Reading Antibody Mutations Against the Type II Secretion Component PulF

The starting design is an antibody Fv that sits across helix, strand and loop residues of PulF, a component of the type II secretory pathway. All structures and outcomes here are predicted by a model, and none comes from an experiment.

Target sequence, possibly a single domain of PulF: MTMDAQADSKAAQPKEPEMSEERPEKTKRPQQVYTLVVEVGRHDGDGLPDNATGAALLCYASGVDEAEAVRETVAILKQADMAPLDVTGYGTLEDRLRDGPEVSDEEHELMERALAENSVVVAQVTPFTGDNA

Starting design: VH: DVQLQESGPSLVKPSQTLSLTCSVTGDSITRKAWSWIRKFPGNRLEYMGYVYPDGDAYYNPSLKSRISITRDTSKNQYYLDLNSVTTEDTATYYCANRRLDYWGQGTLVTVSA VL: DIVLTQSPATLSVTPGNSVSLSCRASQSVRSHLHWYQQKSHESPRLLIKFASTRESGIPSRFSGSGSGTDFTLSINSVETEDFGMYFCQQDYTNYLTFGGGTKLEIK

Predicted complex (target, then binder):
């Protein structure tokens, strides 16, 4: 099931208010790469095992701020027929290098790829089954 | 932790637009999917629609031409607009997250001439 | 649309007795069926998620069973605080639906 097939009820949406205007400033903020964990529910065609109640997806997402990174990640997951219900942020690559959990060489490479391509990388899908619900 | 509170008018005239606000505390509305549900006299529940963390909204097909769910991320609020109401829209309206494990207290809206 | 049919519509019971509430889906929802309690003047409260998993803080006298199309909520030794409405709800599809409810009332 795709969002479009189920979304006869999807209406043209008014634009949401933004905290800041999208007018360019003389100095633009650089893109950064964010570590996000997205909890998805179940949705027809999501590709998750039949016995799963949902999944946790580890994502690396480029954005000028976390809100943009979240919006882009959610949009990509919806295109993959998933139901992104909840997002937890773990900061930028800089935040993790300064304060946080170690970043492996493999993880660092994926984060750099997301940043360079201005994209979203889904690094891991962990289905919730009866053992780890 | 996460708390939701509905607000808006308790009385709306037929053919007008019902507009409700859900104020969310304890989390950013940009991180979760959020819902509107209503309970009719006679205790029937109807799921009305939801908005994803990216701001896209999805609606119950029975309401699709009349309903709009939007957000104001700067106020941490999301909204229900239901157009062209009739007395059949009299109900208690609830906001909740998409998983339906956090609910507001509900607000009764009566549609009456 | 997946229609959820709850029965009975009303169930009168003396506290201390056990009851079972039925929810039947018009097509399979696998295990994506959840149970809610709503007491007078309160918001719905999640009792059982995914057919059989009790939500944190819910008394052990509540249990759920079933899969596919036929589901049961059981209340062992009903207490006076249990009276109210009970709803099943499915989220197998993005068109979430509720059952019509069962009113549990004192006999």

Numbering runs sequentially along each chain. Antibody residues are marked VH or VL, and all others belong to the target.

VH grips a target strand through backbone hydrogen bonds, VH R31 to V87 and VH A33 to L85, with VH R98 also lying against L85. Salt bridges join VH R31 to E66, VH K32 to D86, and VH R99 to E39 and D86. CDR-H2 covers the helix bearing R71, V74 and K78, where VH D54 and VH D56 pair with K78. On the other side, VL R30 pairs with D50, while VL H32 and VL F50 rest on T53.

Each variant is made from, and compared with, the template: the best design up to that point.

Q: What does VH R31->L, in CDR-H1, do to the starting design?

A: It is computed to be roughly neutral, so the template stays. Leucine gives up the salt bridge to E66 but settles against V70 and V87, keeping the backbone hydrogen bond to V87. The pose shifts, adding contacts with E39, D50 and H43. New packing may make up for the lost charge pair.

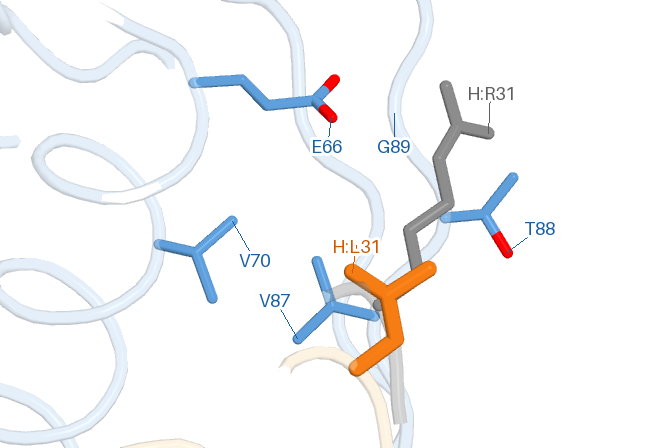
VH R31->L beside target E66, V70 and V87, with the old side chain gray, the new one orange and target residues blue. Only one of the repeated predictions is pictured each time, with dashes for its possible hydrogen bonds; only those that persist from model to model count as bonds in the text.

Q: How does VH P53->G/VL N94->R, in CDR-H2 and CDR-L3, fare?

A: This variant is expected to be a much weaker binder and is set aside. In the template, VH P53 lies against V74 and VL N94 only grazes H43. The variant cannot be placed reliably on the target. Glycine could loosen its loop and arginine could crowd the interface, but the pair does not separate these effects.

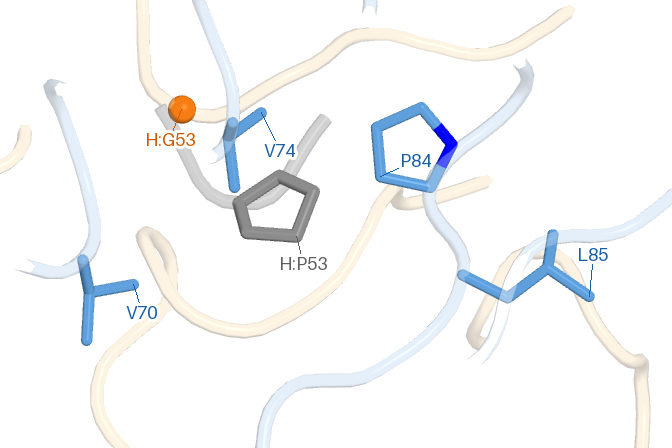
VH P53->G near target V70, V74, P84 and L85.

Q: What follows from VH K32->F in CDR-H1?

A: The mutation is computed to be strongly unfavorable. Lysine lies along D86 and forms a salt bridge with it, whereas the phenylalanine variant has no dependable binding arrangement. A bulky, uncharged ring is probably a poor neighbor for this carboxylate.

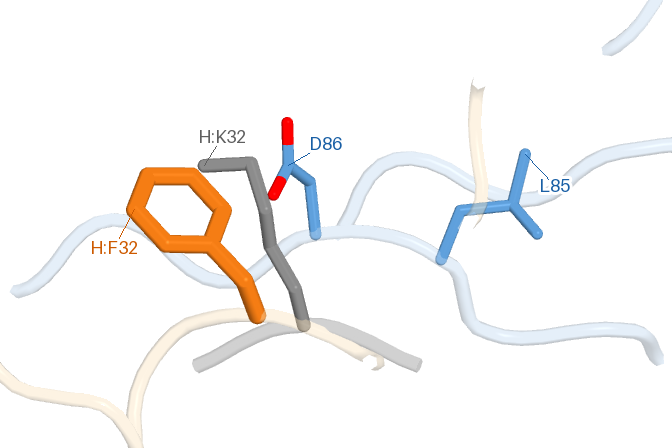
VH K32->F next to target L85 and D86.

Q: What is the effect of VL H32->N in CDR-L1?

A: A stronger binder is expected, and this variant becomes the template. Histidine rests against R42 and T53. Asparagine lets go of R42 but stays on T53 and hydrogen-bonds to its backbone. The small amide seems to have the right reach for that polar group.

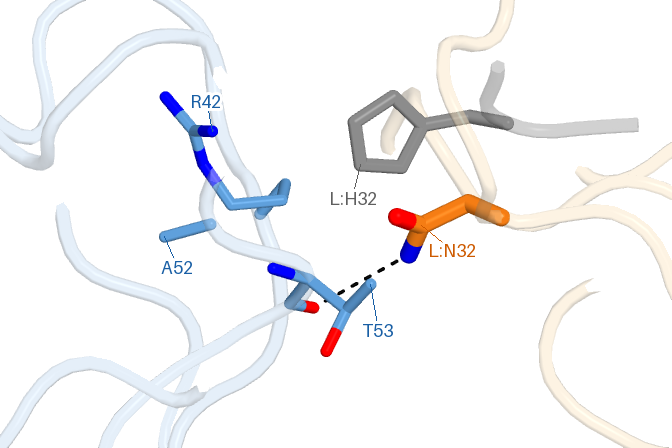
VL H32->N with target R42, A52 and T53.

Q: How does VH Y52->F/VH R99->K, in CDR-H2 and CDR-H3, compare?

A: Together these mutations are computed to be unfavorable, and neither is kept. Phenylalanine covers K78, A83 and P84 just as tyrosine does. Lysine preserves arginine's salt bridge to E39 but loses its contact with L85. That loss or the missing tyrosine hydroxyl could matter, and the cost cannot be assigned to either.

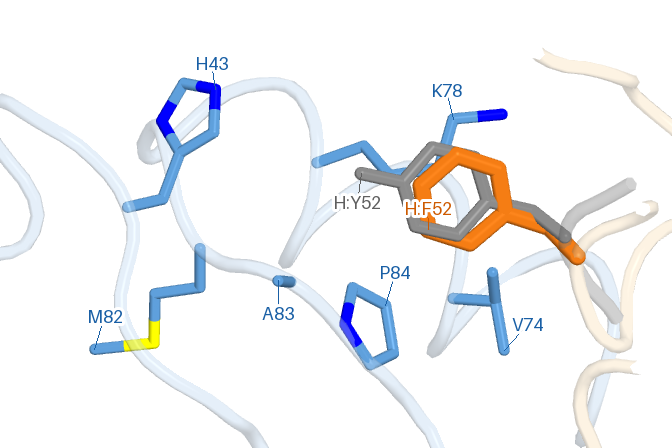
VH Y52->F near target K78, A83 and P84.

Q: What happens with VH A33->Y in CDR-H1?

A: The result is expected to be a far weaker binder. Alanine nestles against L85 while the two backbones hydrogen-bond. With tyrosine, no trustworthy complex emerges. The likely reason is that main chains this close leave no room for a large ring.

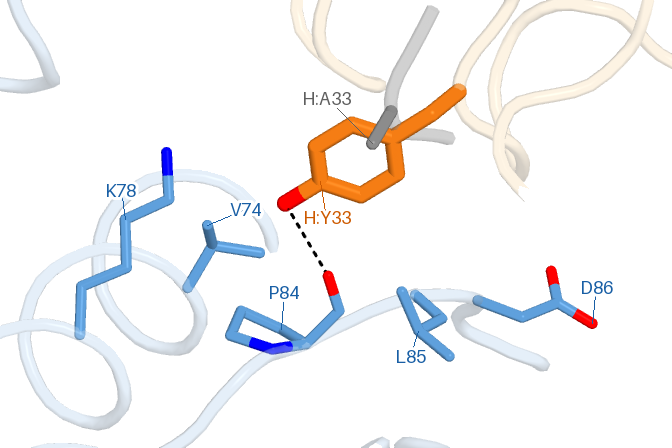
VH A33->Y among target V74, P84, L85 and D86.

Q: What does VL N32->F do in CDR-L1?

A: It is computed to be highly unfavorable, so asparagine stays. Phenylalanine touches R42 and T53, as the original histidine did, but its side chain cannot hydrogen-bond to the T53 backbone, and the pose moves. Across these residues, a compact polar group appears to suit the site better than a ring, especially a nonpolar one.

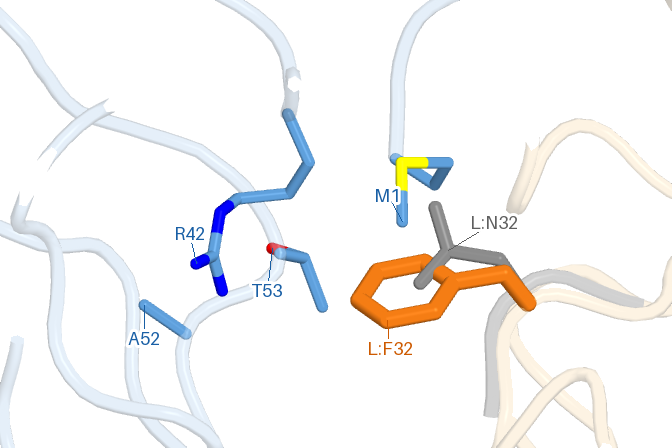
VL N32->F with target R42, A52 and T53, the earlier binder overlaid on the new pose.

Q: How does VL R30->S, also in CDR-L1, turn out?

A: This variant is expected to be a much stronger binder and takes over as the template. By this stage, arginine lies against D50 without its original salt bridge. Serine only brushes D50 and N51, but VL Y92 gains a hydrogen bond to the D50 backbone. Some packing is lost, of VH D54 and VH D56 on K78 and of VH R99 on L85. Removing the long side chain plausibly lets the target loop settle against CDR-L3.

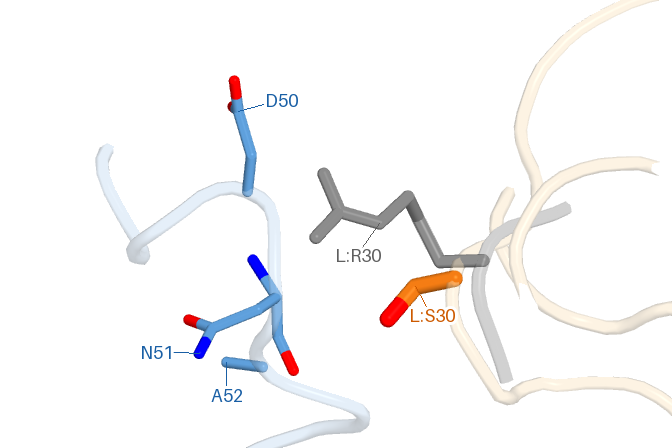
VL R30->S facing target D50, N51 and A52.

Q: What does VH P53->G do on its own in CDR-H2?

A: The mutation is computed to be very unfavorable and is dropped. Proline's contact with V74 disappears, and glycine makes no lasting contact in its place. VH Y52 moves onto V74 and off K78 and A83, while VH D54 leaves R71. Proline probably both covers the valine and holds the loop in shape. This mutation could be enough to explain the earlier result with VL N94->R.

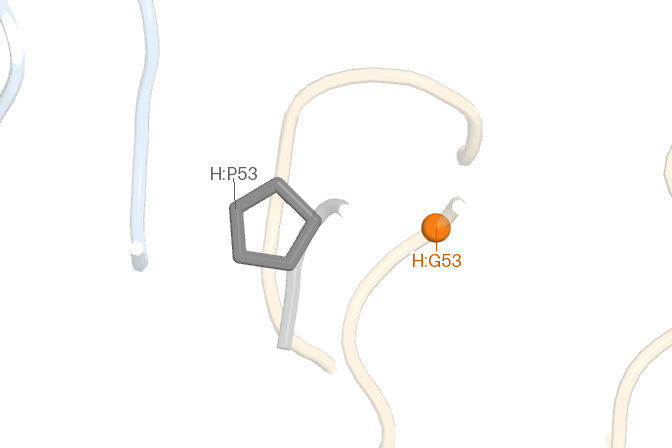
VH P53->G, with the earlier binder overlaid on the new pose and no target residue near enough to draw.

Q: What comes of VH A33->Y/VL N32->L, in CDR-H1 and CDR-L1?

A: A much weaker binder is expected, and no reliable pose is found. The template's VH A33 fits against L85, and its VL N32 bonds to the T53 backbone, which a leucine side chain cannot do. Since VH A33->Y is already very costly alone, this variant says little about leucine itself.

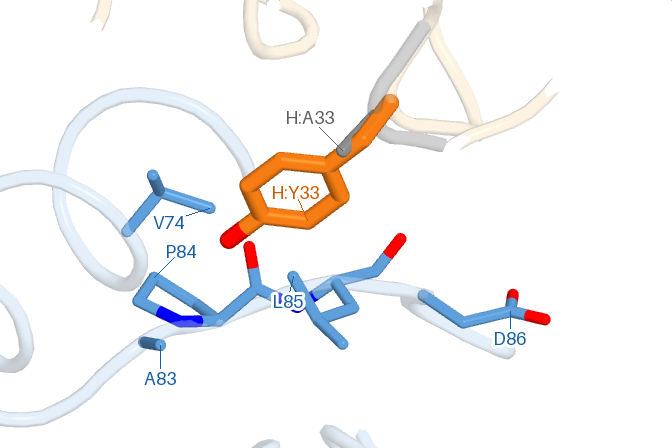
VH A33->Y near target P84, L85 and D86, with the variant overlaid on the template's pose.

Q: What is the outcome of VL S30->K in CDR-L1?

A: Lysine is computed to be strongly unfavorable, so serine remains. It only skims D50, forming no salt bridge. VH R99 regains L85, but VL Y92 loses its hydrogen bond to the D50 backbone. Both long basic residues do much worse than serine here, which suggests that room for that bond matters more than an opposite charge near D50.

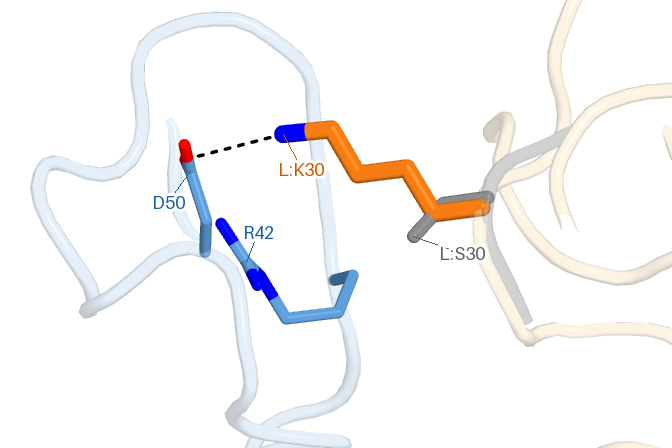
VL S30->K with target R42 and D50, the earlier binder overlaid on the new pose.

Q: How does VH Y52->G/VL D91->I, in CDR-H2 and CDR-L3, perform?

A: The pair is expected to give a far weaker binder and is not adopted. Glycine abandons tyrosine's contacts with K78, A83 and P84. Isoleucine reaches T53, whereas aspartate only grazes R42. The pose shifts, VL N32 loses its bond to the T53 backbone, and VL N94 leaves H43. Losing the ring is a plausible cause, though the isoleucine may also displace VL.

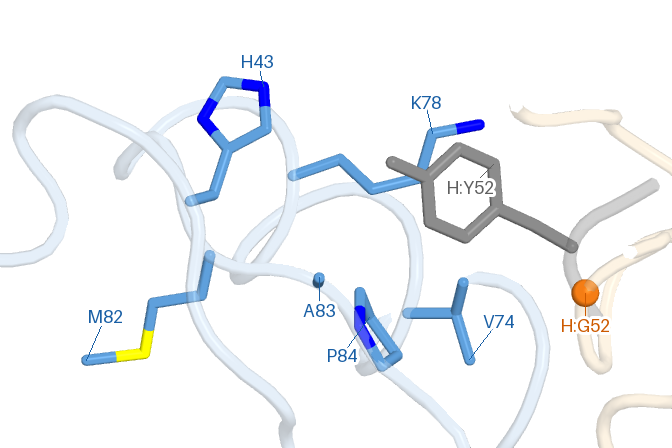
VH Y52->G near target K78, A83 and P84.

Q: What does VH R99->Y/VL F50->L, in CDR-H3 and CDR-L2, bring?

A: The combination is computed to be favorable and becomes the template. Tyrosine replaces the salt bridge to E39 with a hydrogen bond and also lies against L85. Leucine rests on T53, as phenylalanine does. Tyrosine may suit this spot by serving both an acidic and a hydrophobic neighbor, but neither mutation is tested alone, so the gain belongs to the pair.

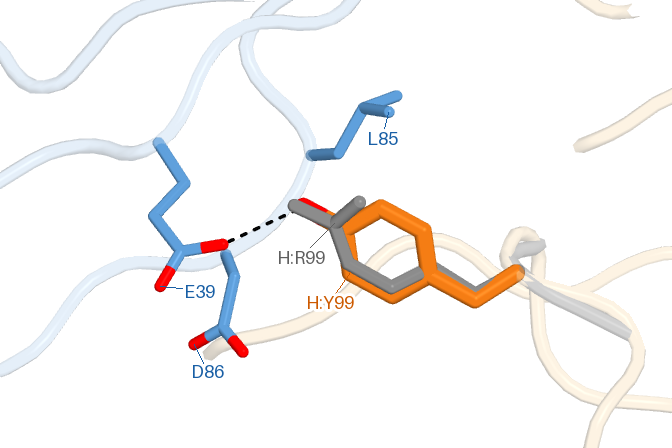
VH R99->Y with target E39, L85 and D86, the earlier binder overlaid on the new pose.

Q: What results from VH A33->D/VH Y59->W, in CDR-H1 and CDR-H2?

A: This variant is expected to be a much weaker binder, leaving the template unchanged. Alanine fits against L85, VH Y59 has no persistent target contact, and the variant cannot be positioned with confidence. Aspartate would put a charge against a leucine and near acidic D86, making it the likelier cause, although tryptophan cannot be ruled out.

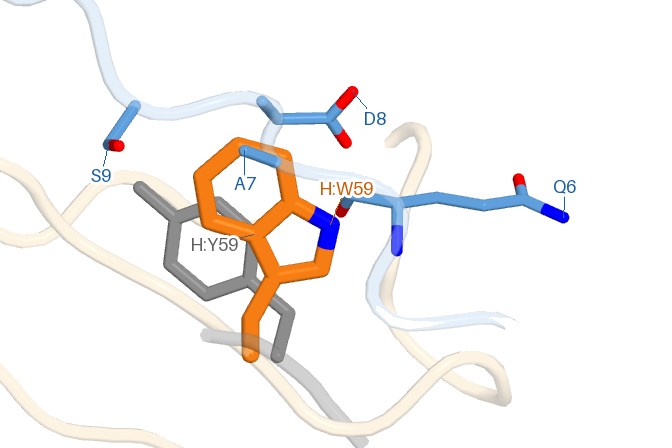
VH Y59->W near target Q6, A7, D8 and S9, with the variant overlaid on the template's pose.

The best design overall carries VH R99->Y/VL R30->S/VL H32->N/VL F50->L. It is expected to be a much stronger binder than the starting design, and its interface is predicted with confidence.

Best design: VH: DVQLQESGPSLVKPSQTLSLTCSVTGDSITRKAWSWIRKFPGNRLEYMGYVYPDGDAYYNPSLKSRISITRDTSKNQYYLDLNSVTTEDTATYYCANRYLDYWGQGTLVTVSA VL: DIVLTQSPATLSVTPGNSVSLSCRASQSVSSNLHWYQQKSHESPRLLIKLASTRESGIPSRFSGSGSGTDFTLSINSVETEDFGMYFCQQDYTNYLTFGGGTKLEIK

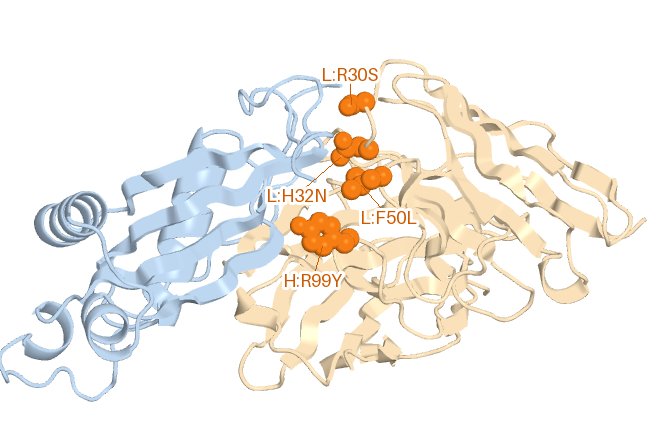
The whole final complex, with the target pale blue, the binder pale orange and side chains that differ from the start as orange spheres.

For this target, the predictions favor a close backbone fit along the strand from L85 to V87, with small alanine at VH 33 and lysine at VH 32 beside D86. VH 31 accepts either arginine, which pairs with E66, or leucine, which covers nearby valines. Over the helix and adjoining loop, they favor proline at VH 53 against V74 and retain tyrosine at VH 52, with VH D54 and VH D56 pairing with K78. Tyrosine at VH 99, spanning E39 and L85, is favored together with leucine at VL 50.

In VL, the predictions favor hydrogen bonds to the target's backbone: asparagine at VL 32 for T53, and a small serine at VL 30 that appears to let VL Y92 reach D50. In the best design, VL N94 also bonds to H43 and the R42 backbone. The predictions argue against phenylalanine at VH 32 or VL 32, bulk and probably negative charge at VH 33, glycine at VH 53 and probably VH 52, and long basic side chains at VL 30.